Nanobody variants against a bacterial DUF3630 family protein

The target was a bacterial DUF3630 family protein: MKPSNRLEIDTLDNEWRDKDSVMLHACFQILKDCVNKERLLDGYTDWESDEKHRNAKAEIEFLYHWWISYSKPAEADFDNYELENEMLVRLINVRWALWT

The starting nanobody, numbered sequentially along its chain, was: QVQLVESGGGLVQPGGSLRLSCVASGFTYSSNIAIAEGWFRQAPGKEREGLSRIFNFRETITSYSDSVKGRFTISRDNAKNTVYLQMNSLKPEDTAVYYCARLDIDVETYEVEDYWGQGTQVTVSS

Computed backbone of the complex, before any changes:
């Protein structure tokens, strides 16, 4: 039986949000679920097989931990739209590795 | 046990500068720990305000609130396990108790621990 593709965003409440914010949180929730629920980094991929895979692992680790830090509840004064876009682009560039 | 101790606060005239330090002790540094540190402040009768944050895991990323951008600079000395806040062009409105905070994220377990210092008073007055 295959798992559901339903996405639950654990960094947003159920209140209305502008969709640029929802897009950011949804994209990084996908990354979190790959790492946490599907065990991407401890699964079948041989991350040491070549430089491309070593680099992808390092990038996924960086993006994951950056997101955990960035999305922690804190005073909202830290929002940085340009940084968020940069990190979204970096996530897109490693999307090829997000499978288990 | 990790403890955070702030120092460098005090009385300064408007337009002056102060450098706050936050030393973490009881910590065993590991490349498997992602570290986020921040500076916050709270004036009497006001809510706590986030000022600046530094994220350090293979890369270093800094962020600033609009109220301090351009005047305050956060930095970290990994060897001393110390984070700094350089505060320039201080105004009476900057008067508050300043706190450092640290978030440790275990790469392997994904456990998160947060720590807060006890605060240091900064007073900007003639």
């Amino acid at each position: 039986m295959k798992p559901s593709n339903r996405l639950e965003i654990d960094t947003l409440d159920n209140e209305w949000r502008d969709k640029d914010s929802v897009m950011l949180h949804a994209c990084f929730q996908i990354l979190k679920d790959c790492v946490n629920k599907e065990r991407l980094l401890d699964g079948y991929t041989d991350w040491e097989s070549d430089e491309k895979h070593r680099n992808a692992k390092a990038e996924i680790e960086f993006l994951y931990h950056w997101w955990i830090s960035y999305s922690k509840p804190a005073e909202a004064d830290f929002d940085n739209y340009e940084l968020e876009n940069e990190m979204l682009v970096r996530l897109i560039n490693v999307r090829w590795a997000l499978w288990t | 046990q990790v403890q955070l101790v702030e120092s460098g606060g005090g009385l300064v005239q408007p337009g002056g500068s102060l450098r706050l330090s936050c030393v973490a002790s009881g910590f065993t540094y590991s490349s498997n720990i992602a570290i986020a540190e921040g500076w916050f402040r709270q004036a009497p009768g006001k809510e706590r305000e986030g000022l600046s944050r530094i994220f350090n895991f293979r890369e270093t990323i800094t962020s600033y609130s609009d109220s301090v951008k351009g005047r305050f600079t956060i930095s970290r000395d990994n060897a001393k396990n110390t984070v700094y806040l350089q505060m320039n062009s201080l105004k009476p409105e900057d008067t508050a108790v300043y706190y450092c905070a640290r978030l440790d994220i275990d790469v392997e377990t994904y456990e998160v621990e947060d720590y807060w210092g006890q605060g240091t008073q900064v007073t900007v007055s003639s």

All structures and binding outcomes described here were computed rather than measured.

1. The first change was T109->Y, at a binder CDR3 position that had no steady contact with the target. It was predicted to be beneficial and was kept. The tyrosine made no lasting contact either, but binder R53 gained a hydrogen bond to target S69 and a salt bridge to target E75, while binder Y110 left target Y64. Any benefit was presumably indirect.

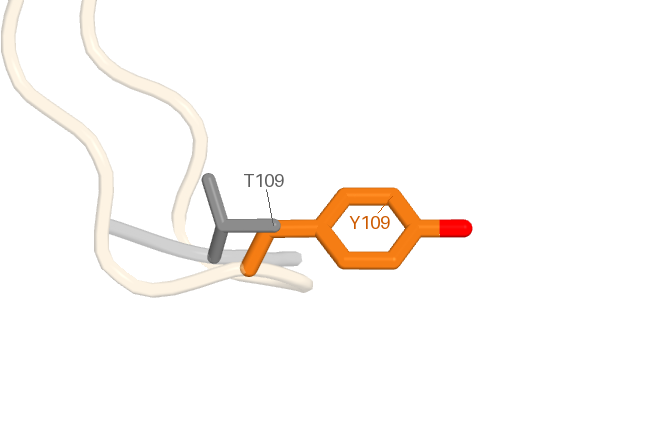
T109->Y, with the old side chain gray and the new one orange; target residues are blue in close-ups, but none is near enough to be drawn here. The close-ups each come from a single predicted structure, whose polar contacts are dashed; the discussion ignores those that don't recur across predictions.

2. In CDR1, A34->P replaced an alanine that rested against target H65. By the model this variant was more likely to bind, and it became the best design so far. Proline kept that contact, while binder F40, R48 and G50 engaged target E75 and some contacts with target S69, D77 and F78 were lost. Proline restricts the backbone and may have steadied the loop in a suitable shape.

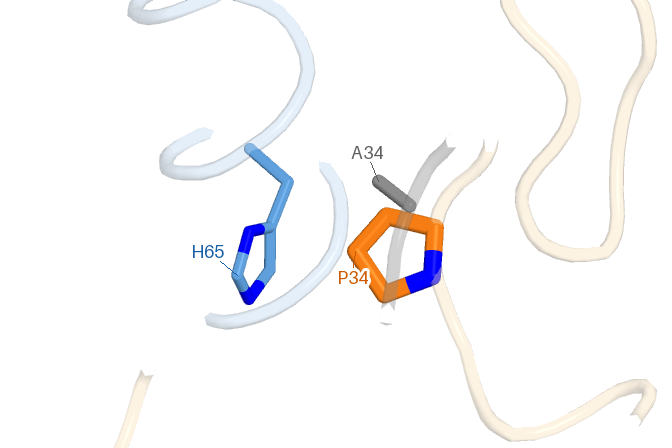
A34->P beside target H65.

3. P34->S exchanged the new proline, which lay against target H65, for a small polar residue. The variant was predicted to bind worse, so proline stayed. Serine still touched target H65 and added a hydrogen bond to it, but binder R48 and G50 lost their bonds to target E75. Backbone restraint seemed more valuable here than an extra polar contact.

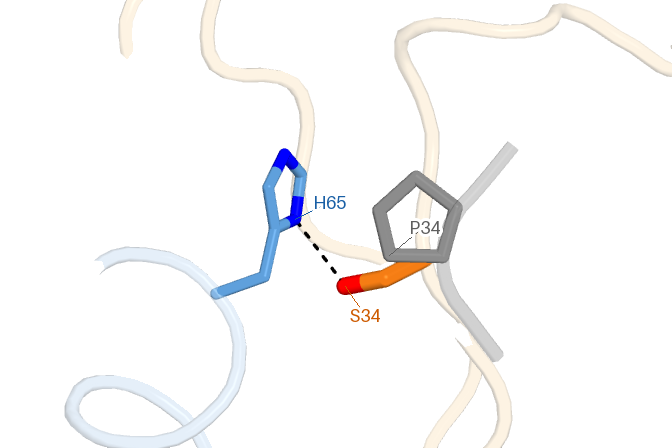
P34->S beside target H65.

4. In CDR3, I105->Q replaced an isoleucine in contact with target H65 and I68. The change was predicted to be neutral and was not kept. Glutamine held on to target I68 but not H65, suggesting that the position could accept a polar side chain with enough nonpolar length to lie against the helix.

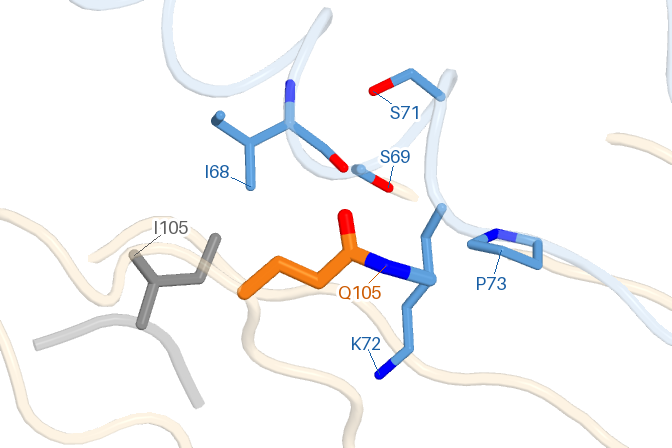
I105->Q with target I68, S69, S71, K72 and P73, the old binder laid onto the new pose.

5. F55->R altered a CDR2 phenylalanine nestled among target F62, H65, W66 and S69. This was predicted to be strongly deleterious and was dropped. The variant could not be placed reliably on the target, so its contacts were unknown. A flexible, charged side chain was probably a poor match for this largely aromatic patch of helix.

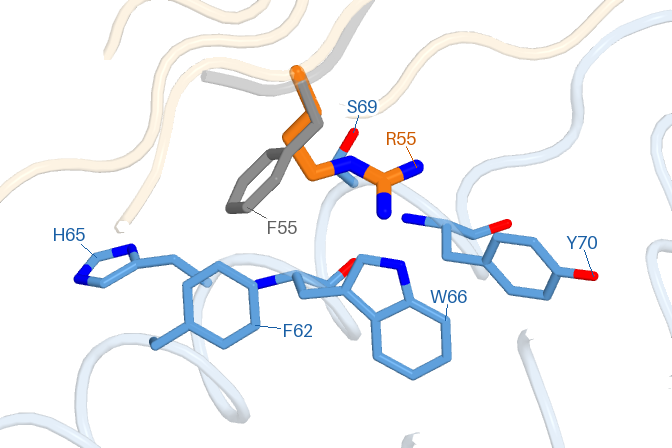
F55->R with target F62, H65, W66, S69 and Y70, the variant laid onto the earlier design's pose.

6. This variant combined P34->A, R58->G and Y109->T. Binder P34 touched target H65, binder R58 had a salt bridge to target E61 and a hydrogen bond to the backbone of target A58, and binder Y109 had no steady partner. It was predicted to bind worse and was set aside. Alanine still reached target H65, but glycine kept none of the arginine's contacts. Because both earlier gains were also reversed, the loss could not be assigned to R58->G alone.

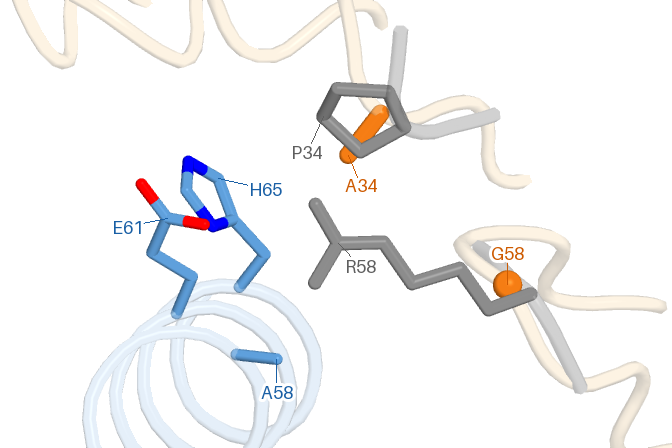
R58->G and P34->A with target A58, E61 and H65.

7. L103->I reshaped a CDR3 side chain that lay across target I68, S69 and K72. The model rated the variant less likely to bind, and leucine was retained. Isoleucine reached only target K72, and the bonds from binder R48 and G50 to target E75 disappeared. Branching closer to the backbone apparently spoiled the fit, despite similar size and hydrophobicity.

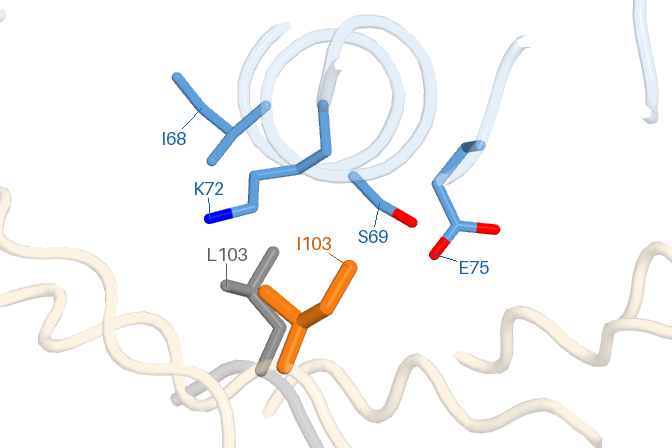
L103->I with target I68, S69, K72 and E75.

8. F55->Y added a hydroxyl to the binder ring seated against target F62, H65, W66 and S69. The change was predicted to be deleterious and was not adopted. Tyrosine formed hydrogen bonds to the backbone of target F62 and W66 but lost contact with target S69. Those bonds may not have repaid the cost of burying a polar group.

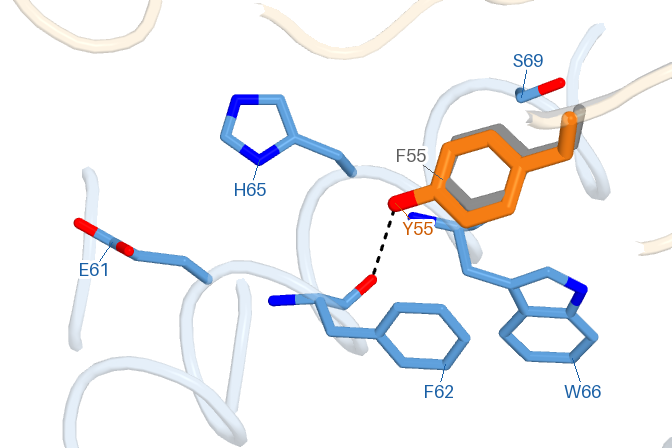
F55->Y with target E61, F62, H65, W66 and S69.

9. In CDR2, R53->F replaced an arginine that leaned on target Y70 and F78. Predicted binding was about the same, leaving the best design so far unchanged. Phenylalanine touched target E75 and F78, and CDR3 gained contacts with target S69, K72 and A74, while binder F40, R48 and G50 let go of target E75. The gains and losses plausibly cancelled.

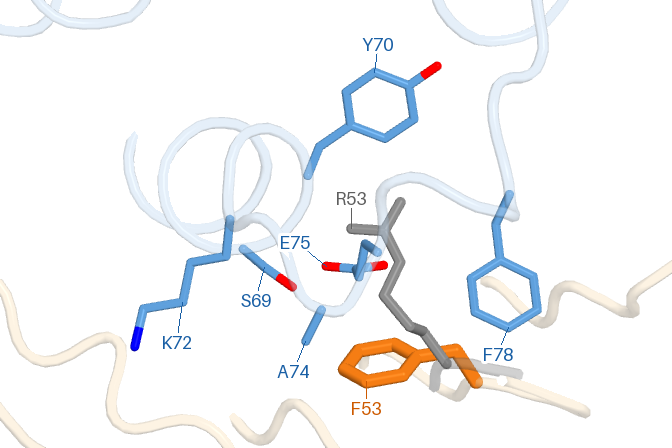
R53->F with target S69, Y70, K72, A74, E75 and F78.

10. A36->L, R53->T and D106->T were made together. Binder A36 in CDR1 only grazed target S69, binder R53 touched target Y70 and F78, and binder D106 in CDR3 had no stable contact. The variant was predicted to bind better, and all three changes were carried forward. Leucine lay against target S69 and P73, binder T53 still touched target F78, and binder T106 made a backbone hydrogen bond to target K72. Binder I61 also reached target M87. Fuller packing near the end of the target helix may have helped, though no change was tested alone.

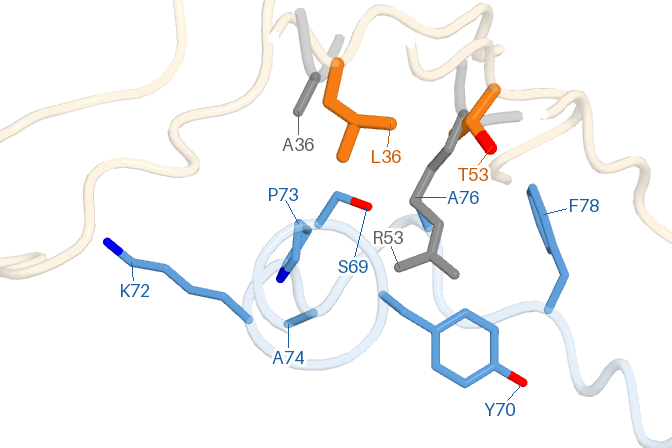
R53->T and A36->L with target S69, Y70, K72, P73, A74, A76 and F78.

11. V107->S replaced a CDR3 valine that now sat against target Y64. The change was predicted to be neutral, and valine stayed. Serine made no steady contact and binder I61 left target M87, while binder G50 regained its backbone hydrogen bond with target E75. The valine's contact therefore appeared dispensable.

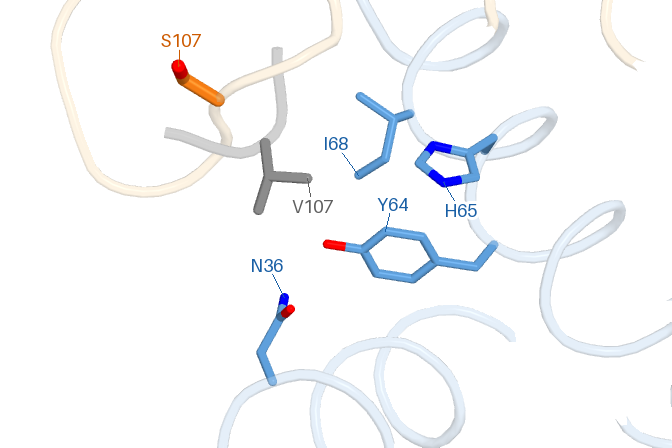
V107->S with target N36, Y64, H65 and I68.

12. V112->E put a negative charge at a CDR3 position with no regular target partner. By the model, the variant was about as likely to bind as the best design so far, and it was not kept. The glutamate also stayed out of contact, which probably explained the tolerance. A new salt bridge between binder E108 and target K32 brought no evident advantage.

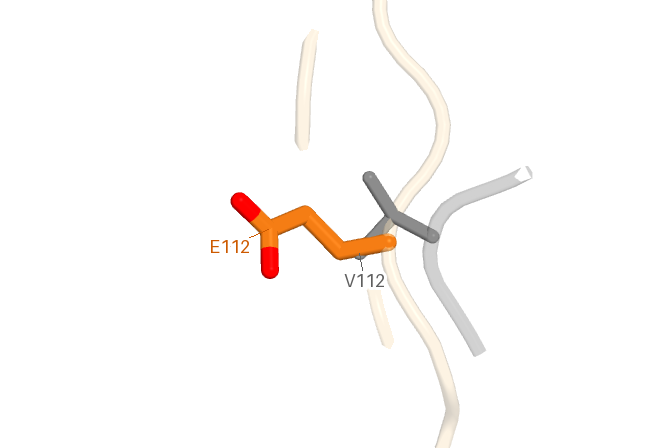
V112->E, with no target residue close enough to be drawn.

13. The next variant carried F55->L, F57->E and V107->L. Binder F55 touched target F62, H65, W66 and S69, its CDR2 neighbor F57 covered target E61, F62 and H65, and binder V107 met target Y64. It was predicted to bind far worse and was discarded. Binder L55 reached only target W66, binder E57 stayed on target F62 and H65 with a hydrogen bond to the latter, and binder L107 kept target Y64. Binder R58 switched its salt bridge from target E61 to E59, and binder I61 left target L83 and M87. Removing both rings and placing an acid near target E61 probably unsettled CDR2.

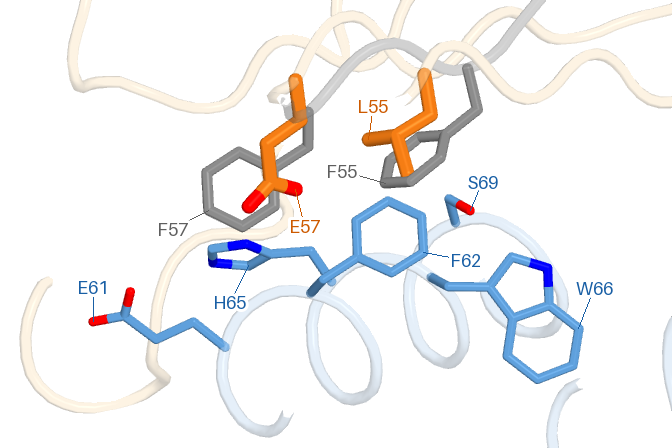
F55->L and F57->E with target E61, F62, H65, W66 and S69.

14. F55->L was then made alone, removing the ring that contacted target F62, H65, W66 and S69. It was predicted to be deleterious and was dropped. Leucine touched target W66 and S69 but missed F62 and H65, and binder I61 lost target L83. Hydrophobicity alone seemed unable to replace the broad ring. The loss was smaller than in variant 13, implying that F57->E, V107->L or both had added to the damage there.

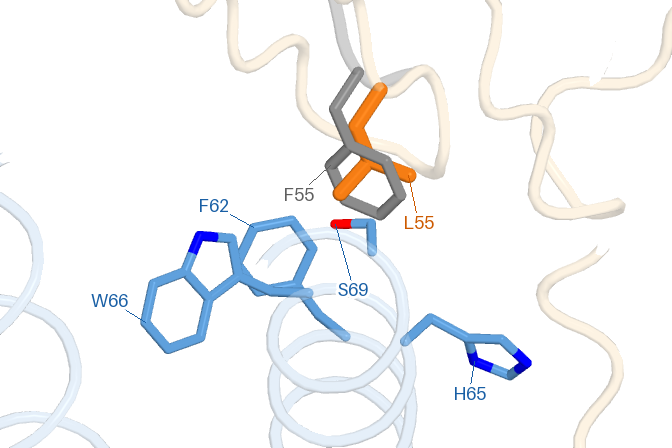
F55->L with target F62, H65, W66 and S69.

15. F55->Y was repeated on the updated design, where the phenylalanine still met target F62, H65, W66 and S69. Again the variant was predicted to bind worse and was not kept. This time tyrosine retained all of that packing and also bonded to the backbone of target F62 and W66. Lost contacts could not explain the result, leaving burial of the hydroxyl as a plausible cost in both variants.

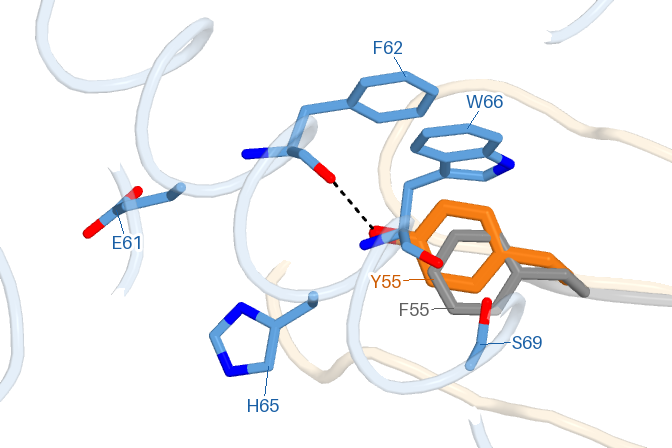
F55->Y with target E61, F62, H65, W66 and S69.

16. L36->N, D104->S and E108->D came together. Binder L36 lay on target S69 and P73, binder D104 formed a salt bridge with target K72, and binder E108 had no steady contact. The model found the variant less likely to bind, so it was set aside. Asparagine kept target S69 but lost P73, and neither new CDR3 residue held a contact. Reduced nonpolar packing, the missing salt bridge or both could have been responsible.

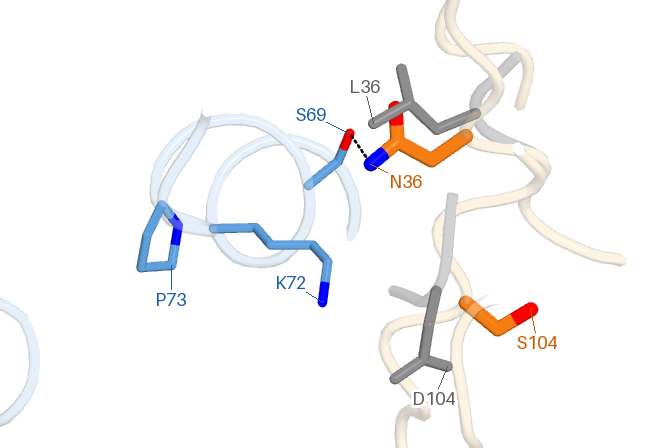
L36->N and D104->S with target S69, K72 and P73.

17. Y109->T restored the original residue at a binder position that still had no lasting target contact. The reversal was predicted to be neutral, and tyrosine remained in the best design so far. Threonine found no partner either, although binder V107 gained contact with target H65. The advantage of tyrosine in variant 1 apparently depended on the rest of the design.

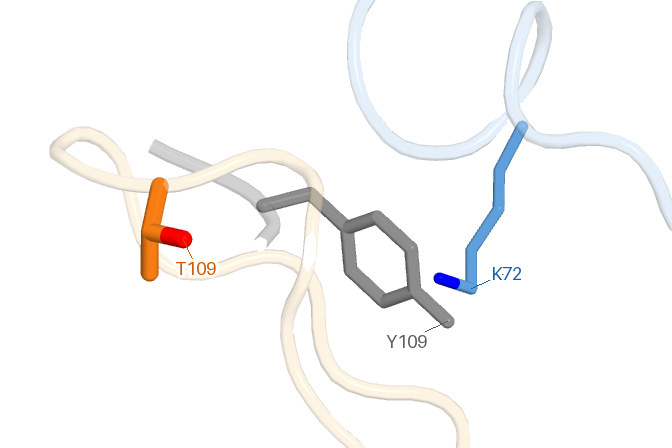
Y109->T with target K72.

18. This variant combined L36->N, E59->P and E108->R. Binder L36 touched target S69 and P73, and binder E108 had no stable partner. Binder E59, in CDR2, rested on target F62 and formed a salt bridge with target R90, although it lay near the like charge of target E59. The combination was predicted to be strongly deleterious and was rejected. No dependable model of the complex emerged. Proline would remove the salt bridge and might distort CDR2, but its effect could not be separated from the other changes.

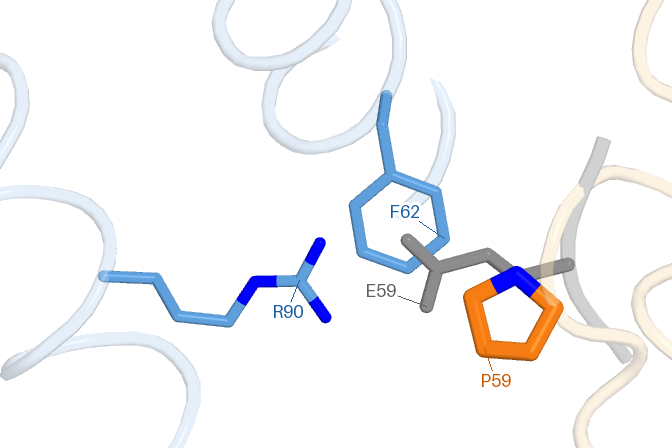
E59->P with target F62 and R90.

19. P34->V, E59->Y and T106->W altered all three CDRs. Binder P34 touched target H65, binder E59 contacted target F62 and paired with target R90, and binder T106 had a backbone hydrogen bond to target K72. By the model, the variant was far less likely to bind, and it was not kept. Valine stayed on target H65, tyrosine kept target F62 but traded the salt bridge for a hydrogen bond to target R90, and tryptophan met target H65 without bonding to K72. Lost rigidity, lost charge pairing and added bulk were all possible causes.

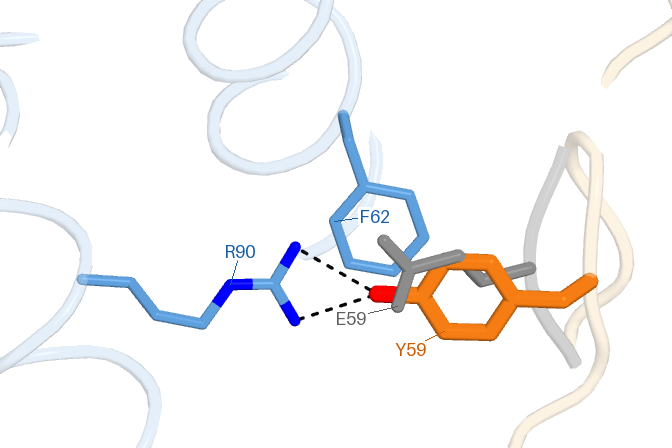
E59->Y with target F62 and R90.

The best design overall was variant 10, which carried A34->P, A36->L, R53->T, D106->T and T109->Y. It was predicted to bind far better than the starting nanobody, and its interface was modelled with confidence.

Its sequence was: QVQLVESGGGLVQPGGSLRLSCVASGFTYSSNIPILEGWFRQAPGKEREGLSTIFNFRETITSYSDSVKGRFTISRDNAKNTVYLQMNSLKPEDTAVYYCARLDITVEYYEVEDYWGQGTQVTVSS

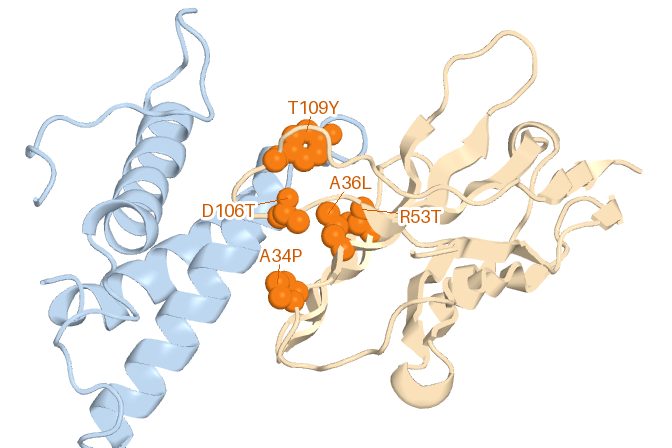
The final complex, with the target pale blue, the binder pale orange and the side chains that differ from the start shown as orange spheres.

The predictions favored a binder that covered the helical patch of target F62, H65, W66 and S69 with aromatic rings from CDR2. Phenylalanine at binder position 55 was the clearest preference, since tyrosine, leucine and especially arginine all did worse. Around it, binder F57 and I61 extended the nonpolar contact, while binder R58 and E59 paired with target E61 and R90. Support for these neighbors was less direct, because I61 was never varied and the others were changed only in combinations.

Outside CDR2, the model favored proline at binder position 34 and leucine over isoleucine at 103. It also favored, as a group, binder L36 against target S69 and P73 with threonines at 53 and 106. Salt bridges from binder D104 to target K72 and from framework R48 to target E75 completed the charge pairing, while binder positions 105, 107 and 112 tolerated the polar replacements tried. The predictions argued against putting polar groups or a smaller side chain at position 55, against combinations that removed the salt bridges at 58, 59 or 104, and against giving up a good fit for the sake of an extra hydrogen bond.